Substitutions in a nanobody against an Actinomycetes dehydrogenase

The target is an NAD(P)-dependent dehydrogenase of the short-subunit alcohol dehydrogenase family, from Actinomycetes.

Target sequence: MPSVIVVGVGPGIGTSVARRFAREGFTVGLIARREETVAAAAEAVGGTTWTRTADATDEKALRAALRAFVDEHGTPDVVVYNAAIIRTDEPGELDQQTMLDTYAVNVVGAITTAGELLPEMTGTFVVTSGMVRPDPALTSLSLGKVGVRGLVELLNAWRPEVHTASVTVGGPVEPGGPWDPDEIAEHYWELHTGAVTDREVRHGC

Starting nanobody, numbered sequentially along the chain: QLQLVESGGGLVQAGGSMRLSCAASRNFGDHYIGWHRQAPGKQRELVAKILLRYITYADSVKGRFTISRDNTKNTVYLQMNSLKVEDTAVYYCAAEHSYDDETYWGQGTQVTVSS

Backbone model:
């Protein structure tokens, strides 16, 4: 049975992606840092789901959650990294610890996930991205998304057996709006099926 | 915990204007904050939300409604112009935090547009 893991399965894009794959009969692994979040996602996705809590900044917990999925369901066909922190900050006032804390979620969690799974995968790894044009009022997020775009290139070179791509979202996610999470989720499916072979797919940018 | 208090609702004639306010109990700089509405017998829908310069409006209100914020008062405003009877609804202030995956809601304020 094909499977997908979604790291960062919040109510927007994460849940819509998980539901999109569940509709196709995938076993769906749901990871978020709060029990309430994974429970709500499981209810919204329906069908058979696997749930685990892990904070993306806790490297050992995240690796353990990913390994637990693999031990129970085998190596996934698709992995999605969707966790992010948005902070309002400018270069002149951004302290070092804040930058490191946000980078841990926005970039390092994706590195941890890829490092644990990609050596044994042959499928698809997708990272949710944004900030095509950096914004000084969102400095930490903008730098994180530059890092994610660089990571996509590095991972494709490191593990060419895995198609690594980003889905770059241009604005605020809202059902029925220009950045509808169900419409966005279709890109993740198309990257999986090979209908789209790009390393970056842009939505409303 | 973040608390949101709406004010400014009431009765207004079609074609009129009204301004809603949403006061937050603390700084919401990292939150999308804005307004949803629920008309009788309908689902709650987005009206507008704002984070810095990133603003989303529902198509039904574009050009008539304006969202803005006053960071010194931790307050978000919805200026509603050219009001129509179909804008009649309970308007809820909402704040969304990207990492917590939670939405905080106010109690709502009734807006009634009479013909």
């Amino acid at each position: 049975m094909p499977s997908v893991i979604v790291v960062g399965v919040g109510p927007g894009i994460g849940t819509s992606v998980a539901r999109r794959f569940a509709r196709e009969g995938f076993t769906v692994g749901l990871i978020a840092r709060r029990e309430e979040t994974v429970a709500a996602a499981a209810e919204a996705v329906g069908g058979t789901t696997w749930t685990r809590t892990a904070d993306a900044t806790d490297e050992k917990a995240l690796r353990a959650a990913l390994r637990a999925f693999v031990d129970e369901h085998g190596t996934p066909d698709v992995v999605v990294y969707n966790a992010a922190i948005i902070r309002t900050d400018e270069p002149g006032e951004l302290d070092q610890q804040t930058m490191l804390d946000t980078y841990a979620v926005n970039v390092v969690g994706a590195i941890t996930t890829a490092g644990e799974l990609l050596p044994e995968m042959t499928g698809t790894f997708v990272v949710t991205s944004g900030m095509v044009r950096p914004d000084p009022a969102l400095t930490s997020l903008s730098l994180g998304k530059v890092g994610v775009r660089g990571l996509v290139e590095l991972l494709n070179a490191w593990r060419p057996e895995v198609h690594t791509a980003s889905v770059t979202v241009g604005g605020p996610v809202e059902p029925g709006g220009p950045w509808d999470p169900d419409e966005i989720a279709e890109h993740y499916w198309e990257l999986h099926t090979g209908a789209v072979t790009d390393r970056e797919v842009r939505h409303g940018c | 915990q973040l608390q949101l208090v709406e004010s400014g609702g009431g009765l207004v004639q079609a074609g009129g204007s009204m301004r809603l306010s949403c006061a937050a109990s603390r700084n919401f700089g990292d939150h999308y904050i804005g307004w949803h509405r629920q008309a009788p017998g309908k689902q709650r829908e987005l009206v507008a939300k704002i984070l810095l310069r990133y603003i989303t409006y529902a198509d039904s209100v574009k050009g008539r409604f304006t969202i803005s914020r006053d960071n010194t008062k931790n307050t978000v405003y919805l200026q509603m112009n050219s009001l129509k009877v179909e804008d009649t609804a309970v308007y809820y202030c909402a704040a969304e935090h990207s990492y917590d995956d939670e939405t905080y809601w106010g109690q709502g304020t009734q807006v009634t547009v009479s013909s």

All structures and binding outcomes described here are computed predictions, and none comes from an experiment.

The first round makes Y54→F in the binder's CDR2, and the variant is expected to be a much weaker binder than its parent, the starting design. Y54 lies against target D135 and L138 and hydrogen-bonds to D135. Phenylalanine lacks the hydroxyl for that bond, and the variant cannot be placed reliably on the target, which suggests that this parent depends on it. Tyrosine stays.

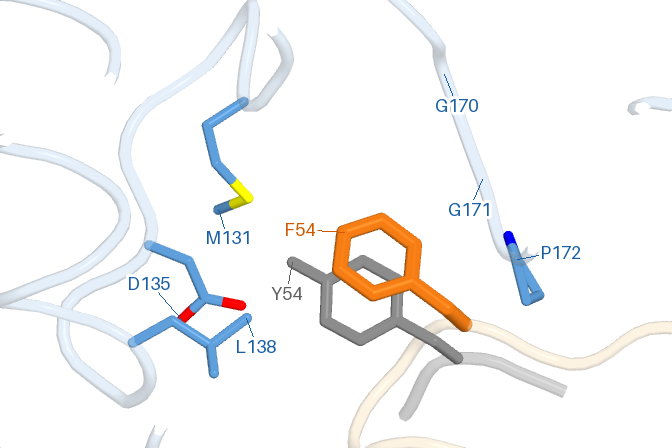
Y54→F near target D135, L138 and P172, with the old side chain in gray, the new one in orange and target residues in blue. Here and below, any dashes link polar atoms that lie close in one sampled model; the text follows the consensus of the predictions, so the two can differ.

Round two makes D101→Y in CDR3, which is expected to help. The aspartate rests on target P11 and T37 without a charged partner. Tyrosine keeps both contacts and reaches G10, so a broad ring probably suits this uncharged patch better. Elsewhere, binder D30 gives up its hydrogen bonds to target T88 and meets I85, binder G29 gains a backbone bond to T88, and binder Y54 replaces Y32 against target P172. This variant becomes the parent.

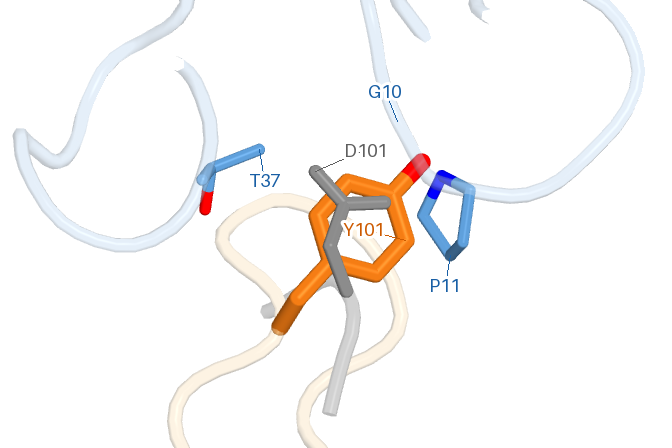
D101→Y beside target G10, P11 and T37.

Round three repeats Y54→F on the new parent, and predicted binding is about the same. Here Y54 lies against target I86 and P172, with no bond to D135, and phenylalanine retains the P172 contact. The hydroxyl seems dispensable once it has no partner, which would explain the contrast with round one. The substitution is not kept.

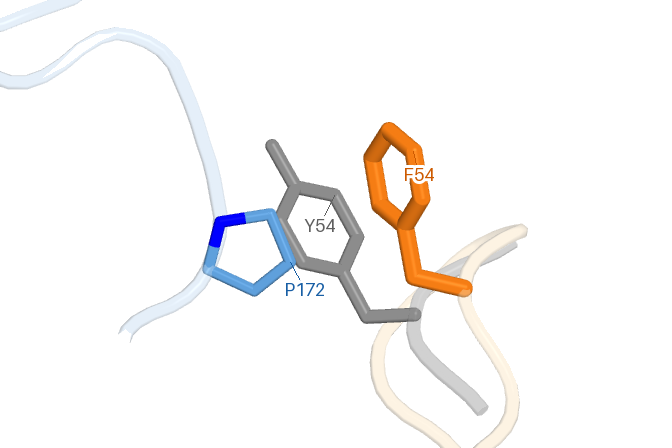
Y54→F beside target P172, with the old binder laid onto the new pose.

In round four, S98→I in CDR3 is expected to hurt badly. Serine sits against target I86 and hydrogen-bonds to its backbone. Isoleucine cannot make that side-chain bond and needs more room. Either could matter, but the variant yields no dependable model of the complex to tell them apart. Serine is retained.

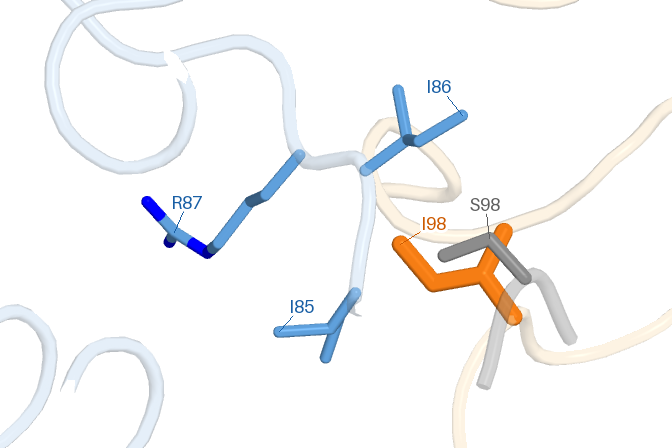
S98→I near target I85, I86 and R87, with the variant laid onto the parent's pose.

Round five tries Y32→Q in CDR1, which is expected to make little difference. The tyrosine only grazes target I86, and glutamine finds no lasting contact. Binder L52 gains a contact with I86, while binder G29 loses a hydrogen bond to target T88. Position 32 appears peripheral, and the parent is unchanged.

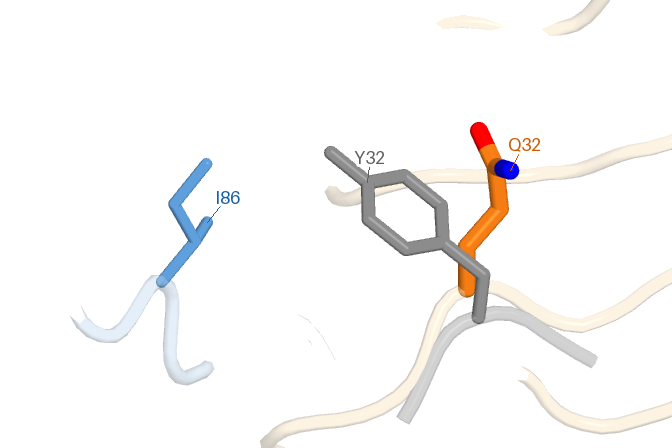
Y32→Q near target I86.

With Y101→T in CDR3, the design of round six is expected to be a much weaker binder. The ring that covers target G10, P11 and T37 is gone, and no trustworthy bound arrangement emerges. Threonine is probably too small to cover the same surface, and Y101 stays.

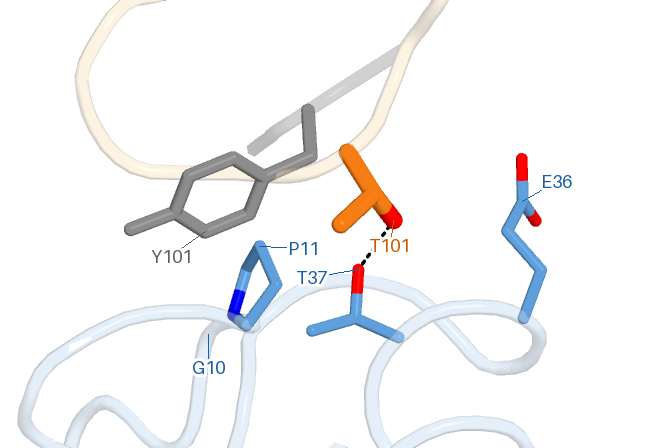
Y101→T near target G10, P11, E36 and T37.

Round seven makes Y99→H in CDR3, and this is expected to hurt greatly. Y99 nestles among target R33, A84, I85 and V105 and hydrogen-bonds to D55 and the backbone of A56. The histidine variant has no reliable placement and is dropped. Although aromatic and polar, histidine is shorter, and it probably cannot fill the site and reach those partners together.

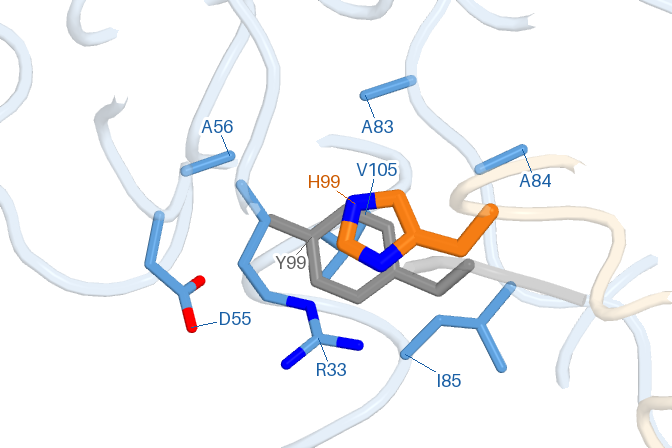
Y99→H among target R33, D55, A56, A84, I85 and V105.

Round eight combines G29→N in CDR1 with Y54→F in CDR2, and the result is expected to be a stronger binder. Glycine can bond to target T88 only through its own backbone. Asparagine preserves the backbone pairing, adds side-chain hydrogen bonds to T88 and leans on target R87. F54 touches target L138 as well as I86 and P172, while binder D100 loses a backbone bond to target R34. Since Y54→F alone is neutral on this parent, N29 is the likelier source of the gain, though the two may cooperate. Both are carried forward.

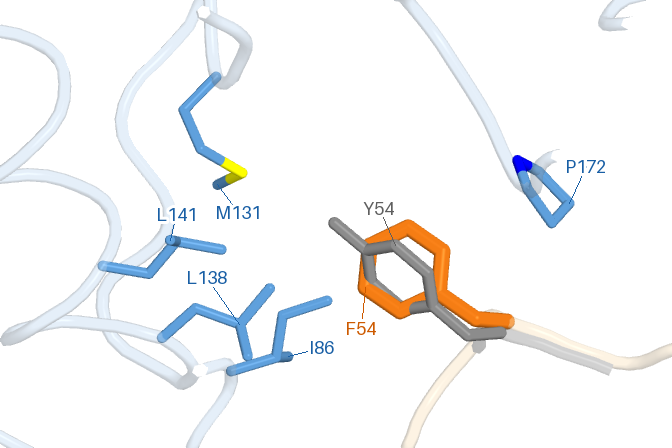
Y54→F among target I86, M131, L138, L141 and P172.

In round nine, Y99→L is expected to give a far weaker binder. Leucine offers a hydrophobic group for target I85 and V105, but nothing to replace tyrosine's hydrogen bonds to D55 and A56. The complex cannot be modelled with confidence, so hydrophobicity alone seems insufficient here. The parent stands.

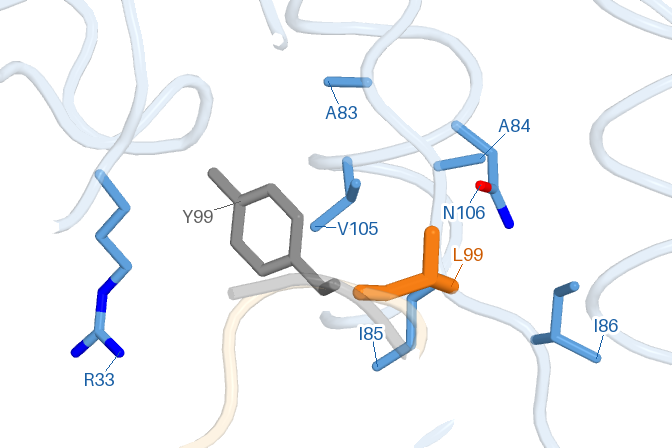
Y99→L near target R33, A84, I85 and V105, with the variant laid onto the parent's pose.

Round ten pairs N29→D with Y99→E, and together they are expected to hurt severely. D29 still touches target R87 and bonds to T88, though the backbone pairing is lost. E99 keeps none of the tyrosine's contacts and makes only a backbone bond to target G10. The binder shifts, forming salt bridges from its D30 and K49 to target R87 and E174, respectively. The other results at position 99 make the missing tyrosine a plausible cause, but the two effects are not separated. Neither substitution is kept.

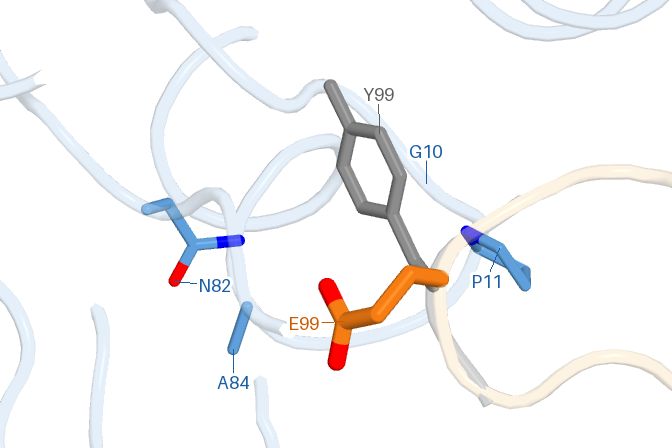
Y99→E near target G10, P11, N82 and A84, with the old binder laid onto the new pose.

Round eleven makes D100→Y in CDR3, which is expected to hurt. The aspartate lies against target R33 and R34, forms a salt bridge with R33 and bonds through its backbone to T37. Tyrosine still touches R33 and finds hydrogen bonds to R34 and D55, but these apparently do not make up for the lost charge pair and T37 bond. D100 stays.

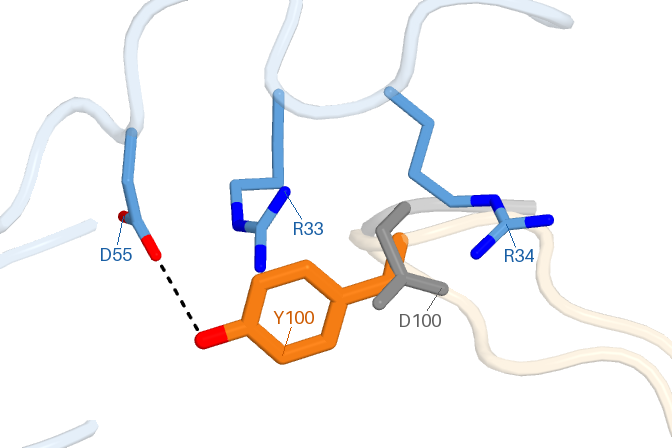
D100→Y beside target R33, R34 and D55.

The variant of round twelve, D100→E, is expected to be a weaker binder. Glutamate preserves the salt bridge to target R33 but loses the R34 contact and the backbone bond to T37. Charge therefore seems to be only part of the requirement, with the shorter aspartate letting the loop sit closer. The parent is retained.

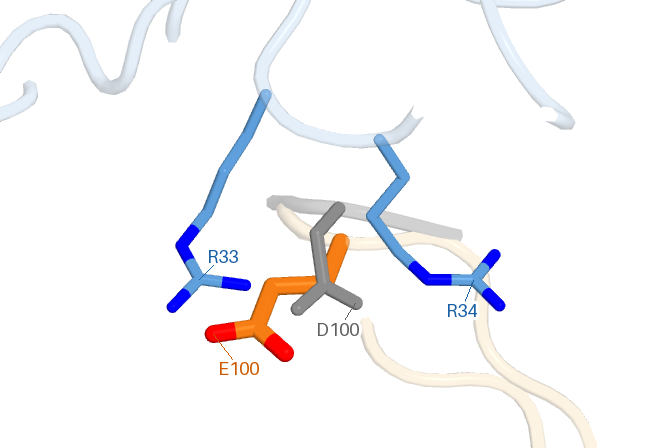
D100→E beside target R33 and R34.

Round thirteen returns to Y101→T on the current parent, where it is expected to hurt. Threonine hydrogen-bonds to target T37 but leaves G10 and P11 uncovered, and binder D30 loses touch with target I85. The penalty is smaller than in round six, yet it again suggests that coverage by a ring is worth more than this polar bond. Tyrosine remains.

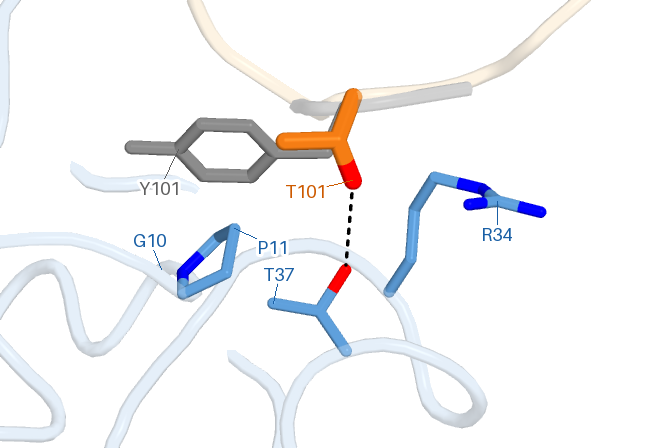
Y101→T near target G10, P11, R34 and T37.

In round fourteen, R53→L in CDR2 is expected to make a weaker binder. Arginine's salt bridge with target D135 is exchanged for nonpolar contacts with A137 and L138. The neighbouring binder residues rearrange, with L52 leaving target T88 and L138 for I86, and L51 moving from I86 to P172. A new salt bridge from binder K49 to target E174 apparently does not compensate, and R53 is kept.

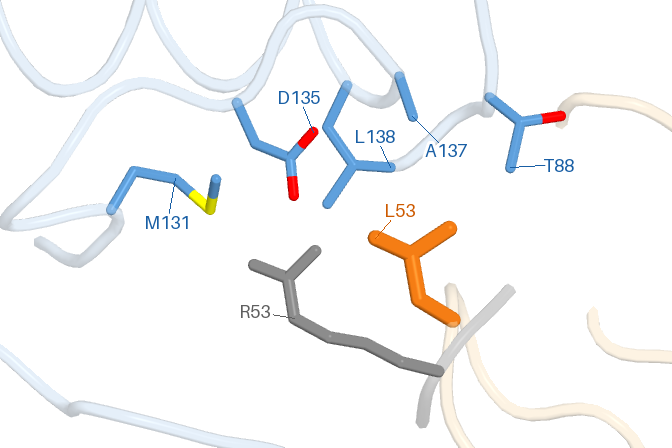
R53→L near target T88, D135, A137 and L138.

Round fifteen tries S98→V, which is expected to hurt a great deal. Valine removes the hydroxyl that bonds to the backbone of target I86, and no convincing complex is predicted. It is smaller than isoleucine yet fares similarly, pointing to the missing hydroxyl or to the branched shape that both share. Serine stays.

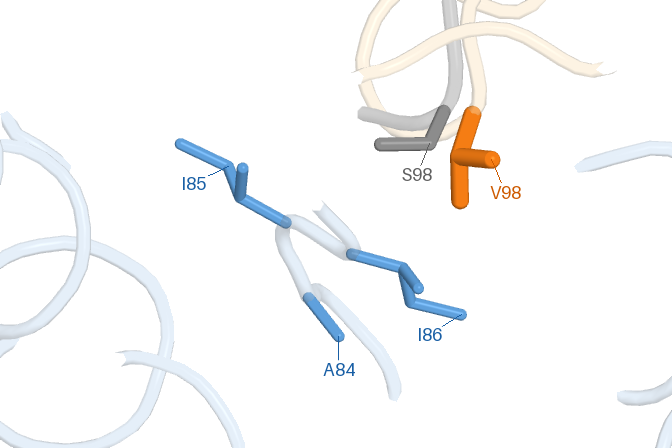
S98→V beside target A84, I85 and I86.

Round sixteen makes L52→N in CDR2, and the variant is expected to be a stronger binder. Leucine simply rests against target T88 and L138, whereas asparagine hydrogen-bonds to T88 and still touches L138. Binder R53 also gains contact with L138, and binder F54 with target L141. An amide probably suits the polar threonine better and may help the loop settle. This becomes the parent.

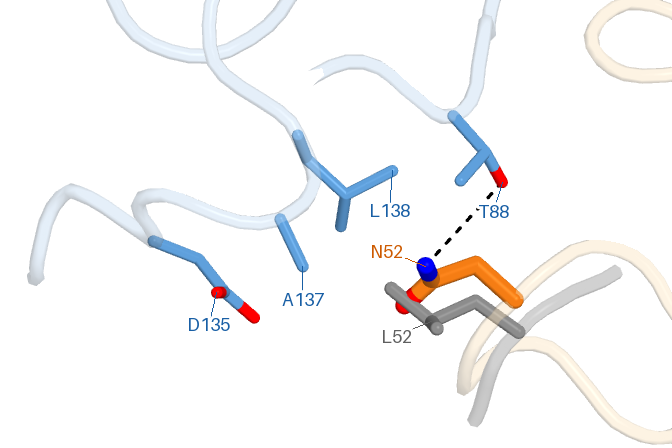
L52→N near target T88, D135, A137 and L138.

Round seventeen combines F54→W with D100→Y, a pair expected to give a much weaker binder. Tryptophan meets the same target residues as phenylalanine: I86, L138, L141 and P172. Y100 touches target R33 but loses the salt bridge, the R34 contact and the T37 bond. Binder Y99 also parts from R33, while binder H97 gains target I85. D100→Y was unfavorable alone on an earlier parent and probably contributes, but the tryptophan's share is unknown. Neither is kept.

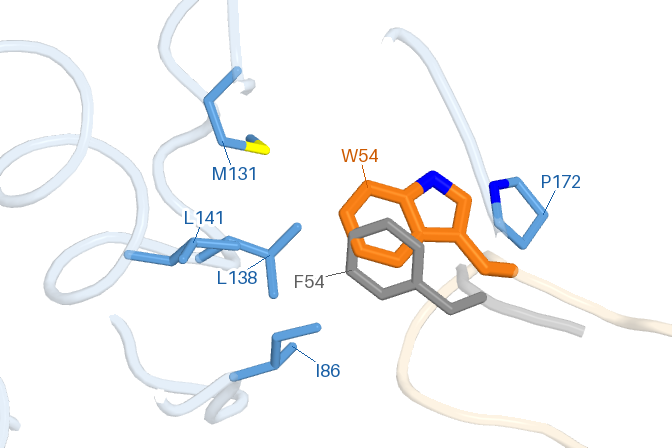
F54→W among target I86, M131, L138, L141 and P172.

The best design of the series is that of round sixteen, carrying G29→N, L52→N, Y54→F and D101→Y. It is expected to be a much stronger binder than the start, and its interface is modelled with confidence.

Its sequence: QLQLVESGGGLVQAGGSMRLSCAASRNFNDHYIGWHRQAPGKQRELVAKILNRFITYADSVKGRFTISRDNTKNTVYLQMNSLKVEDTAVYYCAAEHSYDYETYWGQGTQVTVSS

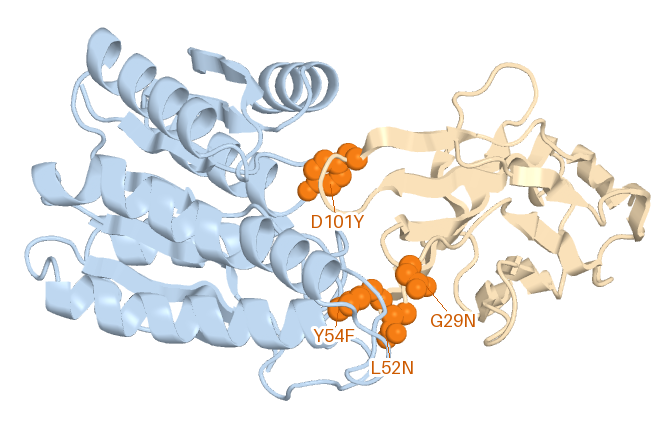
The whole final complex, with the target in pale blue, the binder in pale orange and the side chains that differ from the start as orange spheres.

Against this target, the predictions favor a binder anchored by CDR3 positions 98 to 101. Position 98 suits a small hydroxyl side chain that can bond to the backbone of target I86. Position 99 suits tyrosine, which both fills the site around target I85 and V105 and bonds to D55 and A56. Position 100 suits a short acid beside target R33 and R34, and position 101 a broad ring over target G10, P11 and T37.

Around that core, the predictions favor asparagines at binder positions 29 and 52 to bond with target T88, and arginine at 53 to pair with target D135. Position 54 suits an aromatic ring on the nonpolar surface of target I86, L138 and P172, with a hydroxyl seeming to matter only where it reaches D135. The changes to avoid are branched hydrophobic residues at 98, replacement of the tyrosine at 99, a longer acid or bulky ring at 100, a small side chain at 101 and loss of the positive charge at 53.